User: A lone tryptophan sits in a loop of our target, the CRISPR-associated endoribonuclease Cas2. What suits a nanobody to the surface around it?

Target: MQTLVVYDIPSDKIRNRVAEACKDYGLDRIQWSAFLGELTHNRRGELALRLRRTLGREDGSIHIYPICDKDFGLRTEIGTLDPSRLARKGEGEGDTGEDPAAAGRA

Starting binder: EVQLVESGGGLVQAGGSLRLSCAASGFTISDFNTYWYRQAPGKEREWVAAILISGLTLYADSVKGRFTISRDNSKNTVYLQMNSLKPEDTAVYYCNVVKFPDDKHKLEYWGQGTQVTVSS

Backbone model:
């Protein structure tokens, strides 16, 4: 089942360890503090335990959402870049923005 | 020079098939999550499909079972196989790649788009 992990963690060290745990379970980073991937019920439970230990007593929150395939297929993505304007030019635009959670704590 | 170039669009009858390509140059496409979007005139951009760095494939409900996204690392290219096409699939299709090198930075590129027209 698709699993979404989102978090807001002030400590850079702890936040990076949460990200590494998500990667170890095969999740892909889809936003600065969001990971997505397919996990079985048991693997999701294992990840939750690891994330609990990783966060420990540090400030922050971690949310884990299982999403069924039908509801995930209804996903909408909204961005500020107008794709029709990109038809004039195939040039890539690197976008270096700060994670709002990270920027608020630096 | 960094580029993403879509190709493979065209005019096709309803029920037909097309294969879109998103070819990368100047970077390794498998380092990025890859997304296909489409936009019909006067409408908002609609997400269609994704292939993530891990190889996980994702589809919008409107195309699931009809479209297949894939990646060929030897050709540095992502494909969208579109089967059982319907007139409502008519749009400009855009390829987008996104990488998050860390939790503070985002790298993103867009292609120019390729027109798909499905006649009834």
């Amino acid at each position: 089942m698709q699993t979404l992990v989102v978090y807001d963690i002030p400590s850079d060290k702890i936040r990076n360890r949460v990200a590494e745990a998500c990667k170890d379970y095969g999740l892909d980073r889809i936003q600065w503090s969001a990971f997505l991937g397919e996990l079985t019920h048991n693997r999701r439970g294992e990840l939750a335990l690891r994330l609990r230990r990783t966060l420990g007593r540090e400030d922050g929150s971690i949310h884990i959402y299982p999403i069924c395939d039908k509801d995930f297929g209804l996903r909408t993505e909204i961005g500020t870049l107008d794709p029709s304007r990109l038809a004039r030019k195939g040039e890539g635009e690197g976008d270096t923005g700060e994670d709002p959670a990270a920027a608020g704590r630096a | 020079e960094v580029q993403l170039v879509e190709s493979g669009g065209g005019l096709v009858q309803a029920g037909g098939s097309l294969r879109l390509s998103c070819a990368a140059s100047g970077f390794t496409i498998s380092d990025f999550n890859t997304y296909w979007y489409r936009q019909a005139p006067g409408k908002e951009r609609e997400w269609v499909a994704a292939i993530l760095i891990s190889g996980l494939t994702l589809y919008a409900d409107s195309v699931k079972g009809r479209f297949t996204i894939s990646r060929d690392n030897s050709k540095n290219t992502v494909y969208l196989q579109m089967n059982s096409l319907k007139p409502e699939d008519t749009a400009v299709y855009y390829c987008n790649v996104v990488k998050f090198p860390d939790d503070k930075h985002k790298l993103e590129y867009w292609g120019q788009g390729t027109q798909v027209t499905v006649s009834s």

Advisor: All structures and outcomes here are computed predictions, unconfirmed by experiment. Numbering is sequential along each chain. Mutated residues belong to the binder, and their contact partners to the target.

User: The start has no reliable pose to show contacts. Are Y35L in CDR1 and S54R in CDR2 an upgrade or a downgrade?

Advisor: A predicted downgrade. The pose stays uncertain, leaving the cause unclear.

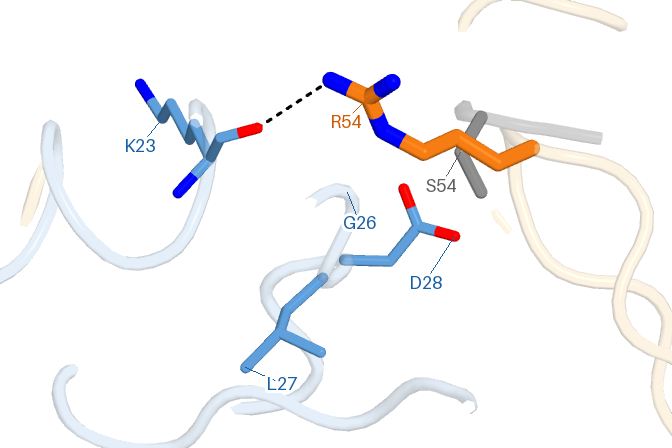
S54R near target K23 and D28, with the old side chain gray, the new orange and target residues blue. These views use one predicted model apiece and draw its polar contacts as dashes; a bond that most other predictions lack is treated as absent in the text.

User: Does the start bind less or more avidly with Y35P plus CDR2's L52H and L56G?

Advisor: Less avidly, the prediction says, again without interpretable contacts. The start remains the working design.

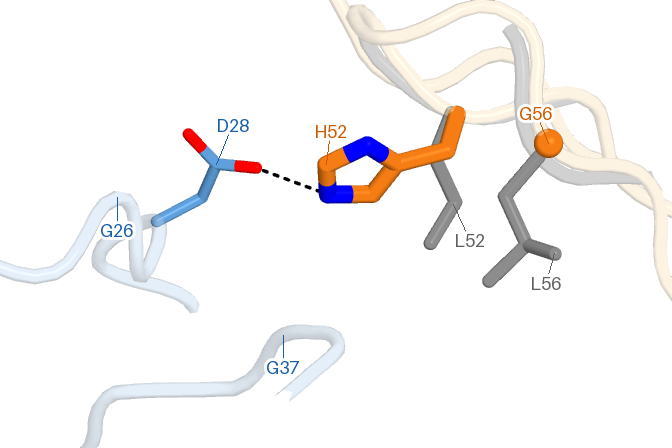
L52H and L56G near target G26, D28 and G37, the old binder overlaid on the new pose.

User: Which way does binding move with I53E in CDR2 and F100Y and L107W in CDR3?

Advisor: Upward in the prediction, giving a new working design with a defined pose. Y100 lies along target R29 to W32, hydrogen bonding with R29, I30 and Q31, while W107 meets D99. These contacts may outweigh E53's repulsion from target D28, though no mutation is isolated.

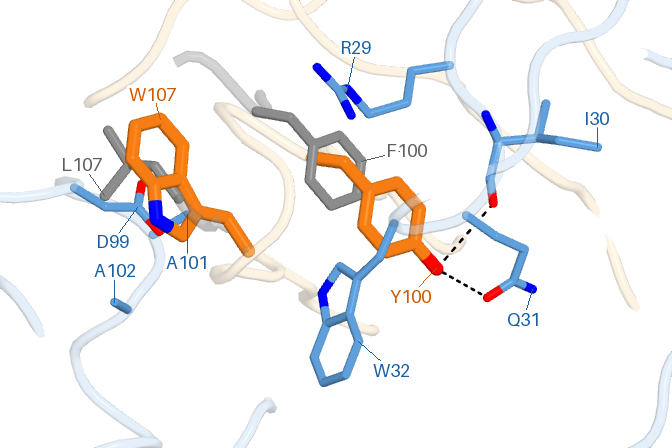
F100Y and L107W with target R29 to W32 and D99.

User: Besides Y100's contacts, S54 hydrogen bonds to target D28, L56 grazes it, and K106 brushes W32. Do S54K, L56Y, Y100V and K106A impair binding?

Advisor: Yes, predicted binding is badly impaired. The pose becomes unreliable, perhaps because valine cannot cover the strand as a ring does.

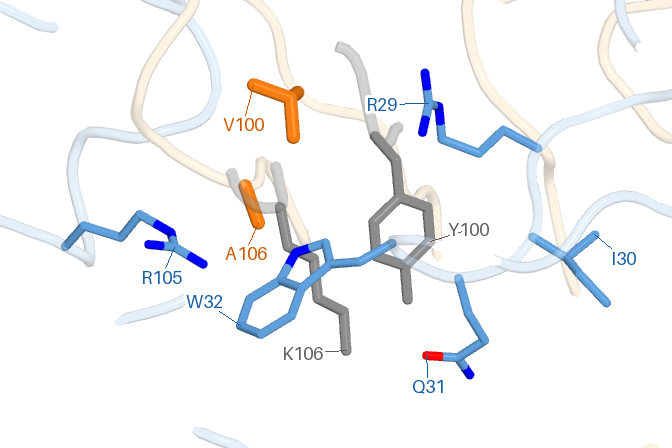
Y100V and K106A overlaid on the earlier pose, by target R29 to W32.

User: Y35 skims target E77, D102 skims R29, and D103 salt-bridges R15. Would Y35L, Y100R, D102W and D103S loosen the hold?

Advisor: Yes, the modelled hold loosens greatly, with no settled pose. Removing an acid and adding arginine probably suits the nearby target arginines poorly.

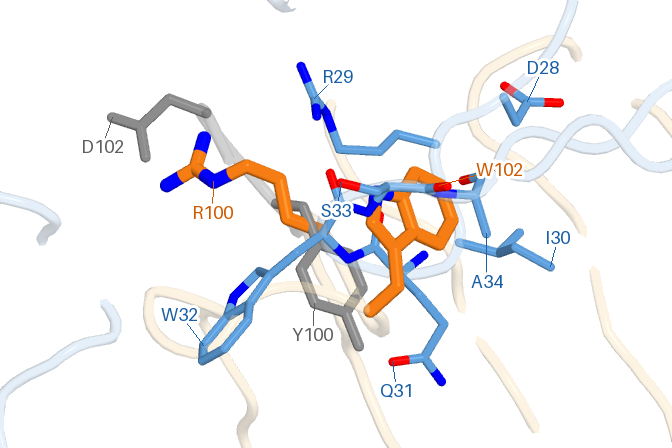
Y100R and D102W overlaid on the earlier pose, by target R29 and W32.

User: L56 makes only glancing contact, and Y109 in CDR3 rests on target A101. Would L56I and Y109D hurt?

Advisor: Yes, they are predicted to hurt. I56 meets target G37, but D109 only grazes R88, and Y100 loses its bond to Q31. Lost ring packing may be responsible.

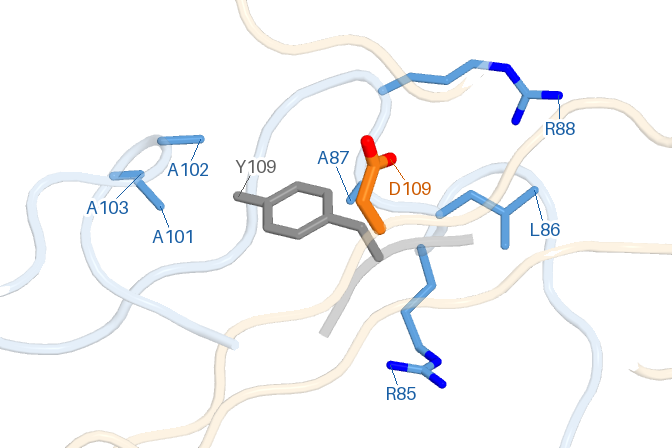
Y109D near target R88 and A101.

User: CDR1's G26 and F27 brush target P100, L58 leans on F72, and D103 pairs with R15. Are G26S, F27M, L58Y and D103L an upgrade or a downgrade?

Advisor: A large predicted downgrade. No dependable pose emerges, and losing the salt bridge is one plausible cause.

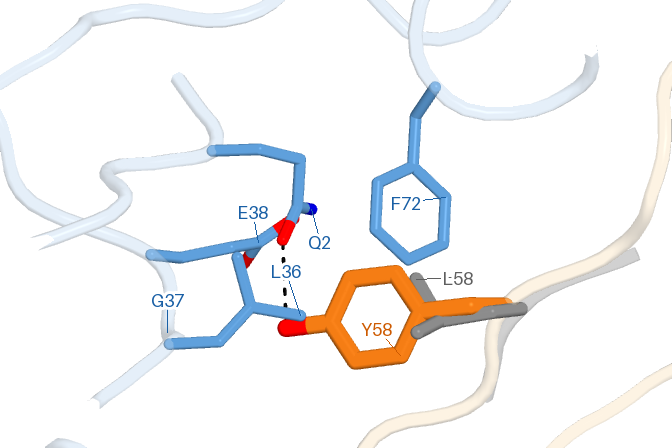
L58Y near target L36 and F72.

User: Revisiting those contacts with target P100, F72, the R29 strand and A101, is binding less or more avid with F27D, L58R, Y100P and Y109R?

Advisor: Far less avid, as computed. Placement is uncertain, but proline lacks both the aromatic ring and a backbone hydrogen bond donor, which could matter here.

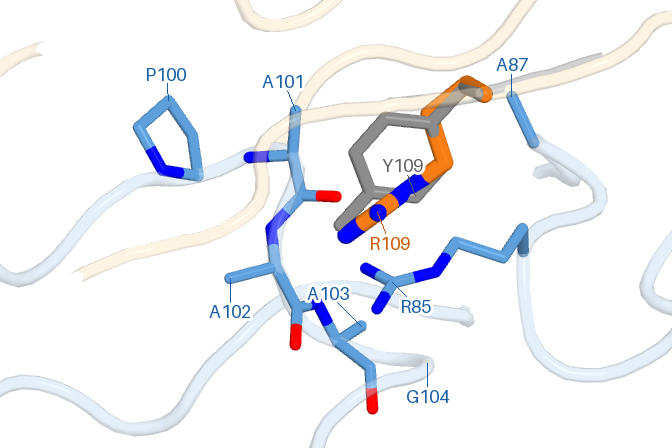
Y109R overlaid on the earlier pose, near target R85 and A101.

User: K104 in CDR3 sits near the similarly charged target R15. Where does K104R move binding?

Advisor: Nowhere; the prediction stays about flat, so lysine stays. Arginine salt-bridges target D12 but remains near R15, and binder D61 loses contact with L74, possibly offsetting the gain.

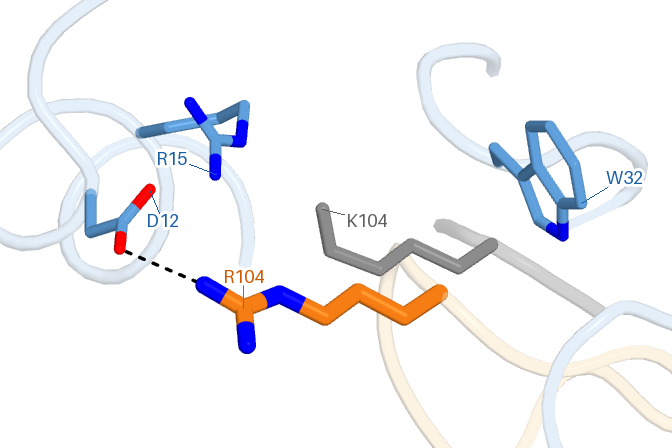
K104R with target D12, R15 and W32.

User: CDR1's N33 bonds to target R29's backbone, Y100 lines that strand, K106 brushes W32 and W107 meets D99. Do N33H, Y100F, K106Y and W107L impair binding?

Advisor: No, predicted binding is about intact, and the working design stands. In a shifted pose, H33 keeps the bond, Y106 reaches D99 and L107 disengages. F100 packs without tyrosine's hydrogen bonds, suggesting the ring matters most.

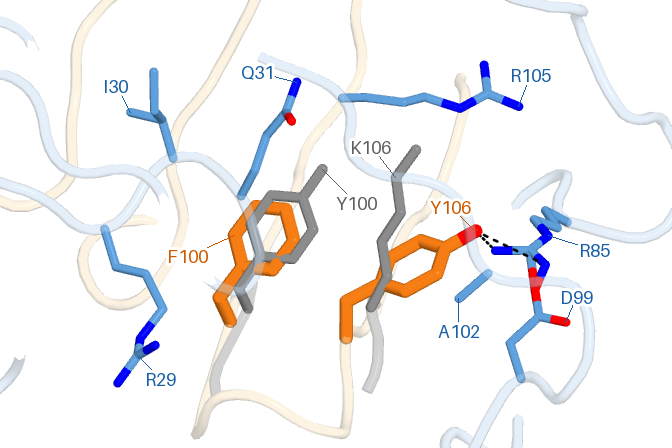
Y100F and K106Y with target R29 to Q31, D99 and A102.

User: In CDR3, K99 has no stable partner, K104 neighbours target R15, and K106 and E108 graze R85. Would K99R, K104R, K106R and E108V loosen the hold?

Advisor: No, the modelled hold tightens, and all four carry forward. The pose shifts: V108 lies against target L81 to P83 and bonds backbone to backbone with S84, while R106 contacts W32 and L81. R104 pairs with D12, and R99 stays free. Engaging the L81 loop probably helps, since K104R alone changes little.

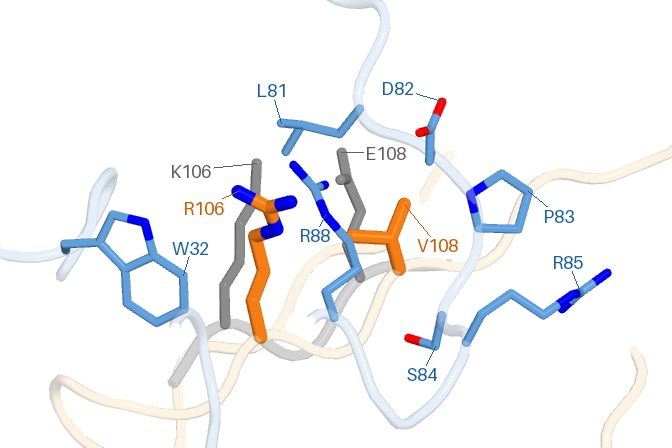
E108V and K106R with target W32 and L81 to S84.

User: Now S54 bonds to target D28, R106 touches W32 and L81, W107 covers G97, D99 and P100, and Y109 bonds to D99. Would S54Q, R106G, W107F and Y109H hurt?

Advisor: Yes, they are predicted to hurt badly. The binder moves: Q54 keeps only the backbone bond, F107 meets target D95, and G106 and H109 hardly engage. Losing R106's packing and D103's bridge to R15 may contribute.

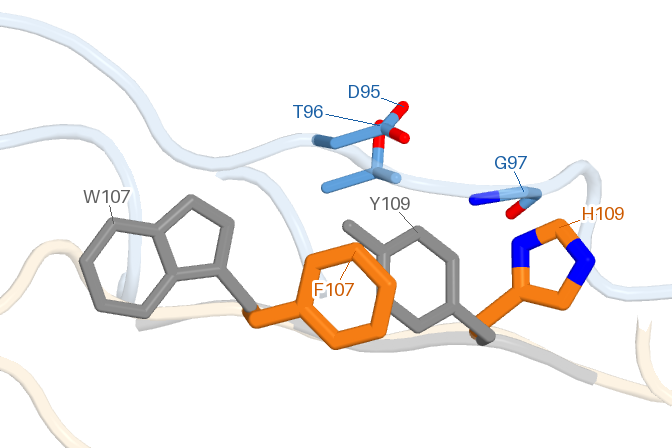
W107F and Y109H near target D95 to G97, the old binder overlaid on the new pose.

User: Y35 skims target E77, and Y109 also rests on P100 and A101. Are Y35F and Y109V an upgrade or a downgrade?

Advisor: A predicted downgrade. F35 still skims E77, but V109 finds no lasting contact, so valine may be too short.

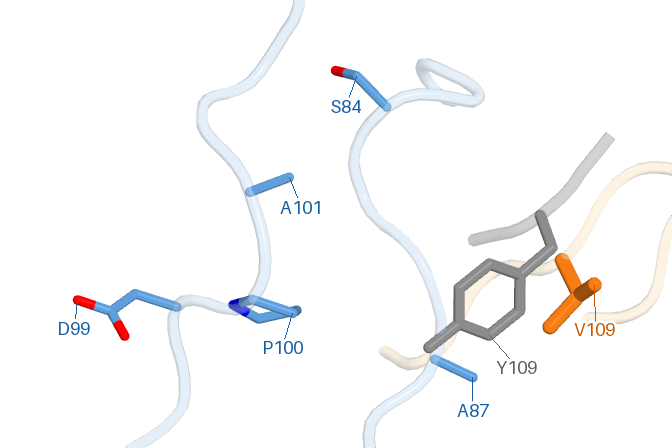
Y109V near target D99 to A101.

User: V108 holds target L81 to S84. Does V108E alone bind less or more avidly?

Advisor: Less avidly, as modelled. The pose shifts, E108 merely brushes target P100, and binder V98 and R106 leave L81. This round isolates valine's benefit, probably a better match than charge for leucine and proline.

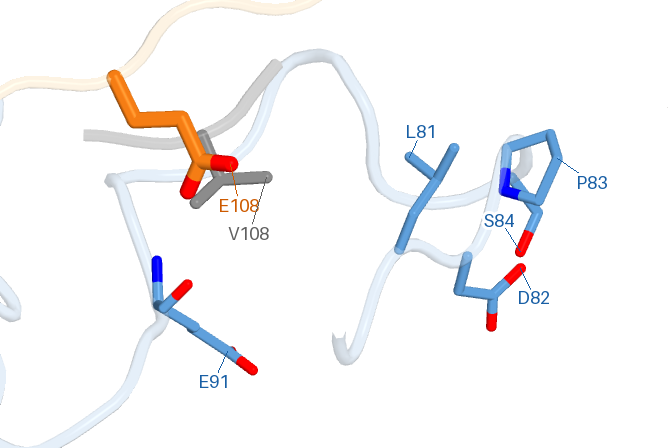
V108E near target L81 to S84.

User: R99 lacks a steady partner, H105 grazes target W32, and W107 lies against D99. Which way does binding move with R99Q, H105Y and W107L?

Advisor: Predicted binding stays roughly level, and none is kept. In a shifted pose, Q99 is free, Y105 grazes W32 and L107 brushes S84. Tryptophan's packing seems dispensable.

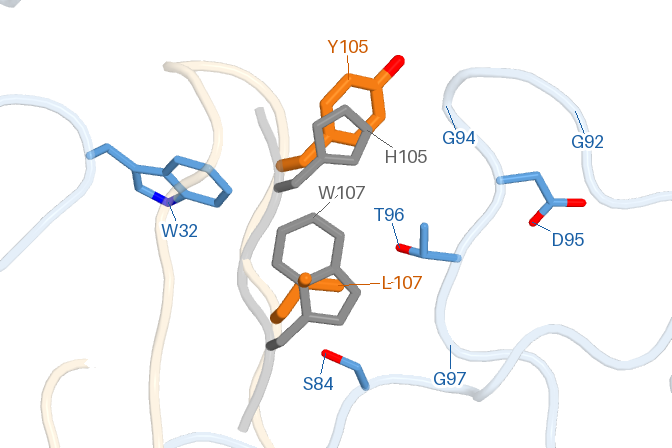
W107L and H105Y near target W32 and S84.

User: Binder G26 brushes target P100, and L52 presses on D28. Do G26N and L52R impair binding?

Advisor: Yes, severely in the prediction. No trustworthy pose remains. Arginine might crowd this spot despite D28's opposite charge, though G26N could also be responsible.

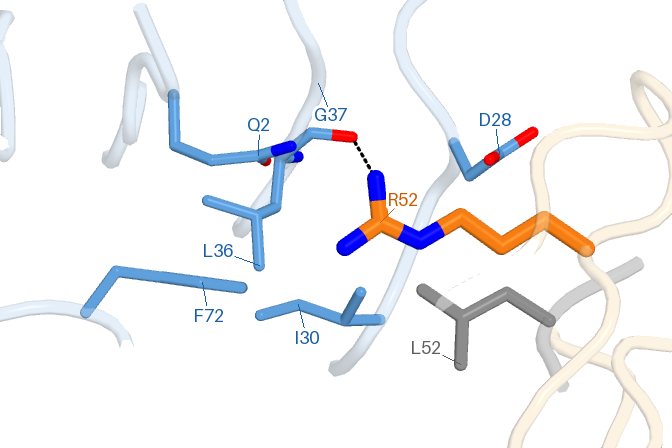
L52R near target D28, I30 and L36.

User: Y59 in CDR2 has no consistent contact. Would Y59K loosen the hold?

Advisor: No, the predicted hold tightens, and K59 joins the working design. It only grazes target R75, which doesn't explain the gain. The effect may be indirect, as D103 gains a hydrogen bond to target Y7 and Y100 regains its backbone bond to R29.

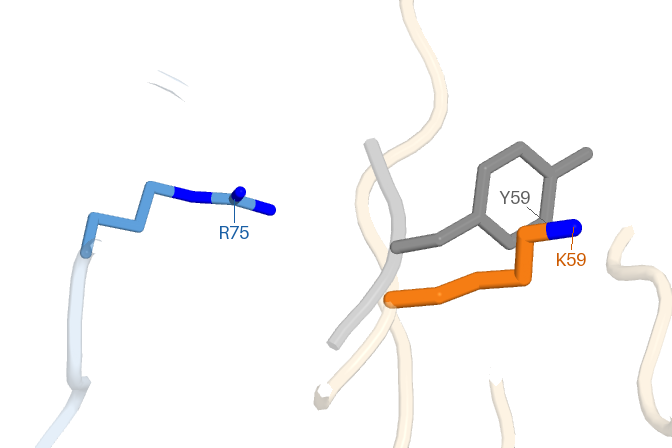
Y59K beside target R75.

User: N33 bonds to target R29's backbone, and Y35 still skims E77. Would N33H and Y35K hurt?

Advisor: No, they are expected to help, and both are kept. H33 retains the bond and adds packing on target D28, while K35 salt-bridges E77. Charge pairing is a likely reason, though this round doesn't separate the two.

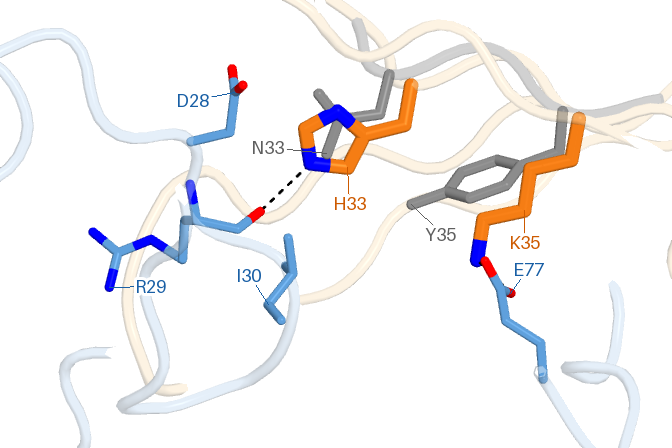
N33H and Y35K with target D28, R29 and E77.

User: L56 grazes target L36, L58 rests on F72 and R75, P101 brushes K23, and V108 holds the L81 loop. Are L56F, L58I, P101I and V108Q an upgrade or a downgrade?

Advisor: A large predicted downgrade, without a reliable pose. Polar glutamine may share glutamate's drawback at 108, but the other mutations could contribute.

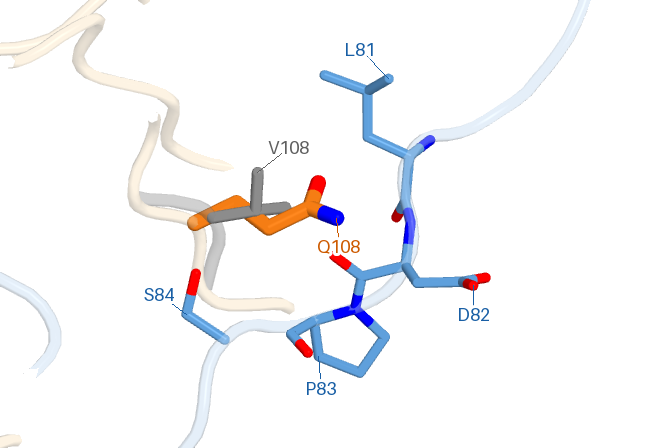
V108Q overlaid on the earlier pose, by target L81 to S84.

User: Which design comes out best?

Advisor: The working design carrying N33H, Y35K, I53E, Y59K, K99R, F100Y, K104R, K106R, L107W and E108V, predicted to bind far better than the start.

Its sequence: EVQLVESGGGLVQAGGSLRLSCAASGFTISDFHTKWYRQAPGKEREWVAAILESGLTLKADSVKGRFTISRDNSKNTVYLQMNSLKPEDTAVYYCNVVRYPDDRHRWVYWGQGTQVTVSS

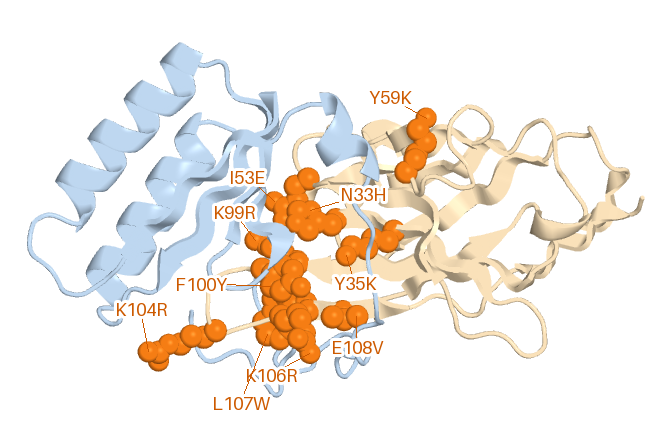
The final complex, target pale blue and binder pale orange, with changed side chains as orange spheres.

User: What does this target want from a binder?

Advisor: The predictions favor a CDR3 with an aromatic ring at 100 along target R29 to W32, an acid at 103 for target R15 and R29, and a small hydrophobic residue at 108 against the L81 loop. Arginine at 106 spans target W32 and L81, and tyrosine at 109 rests on target L86.

Elsewhere, they favor histidine at 33 together with lysine at 35, facing target D28 and E77, and lysine at 59 for less obvious reasons. Binder L52 and S54 hold target D28, L58 covers F72, and framework W110 lies against T80 and P83.

The clearest thing to avoid is glutamate at 108. Designs that lose the ring at 100, the acid at 103 or the tyrosine at 109, or that enlarge 52 or 54, also fare worse in the predictions, though always alongside other mutations.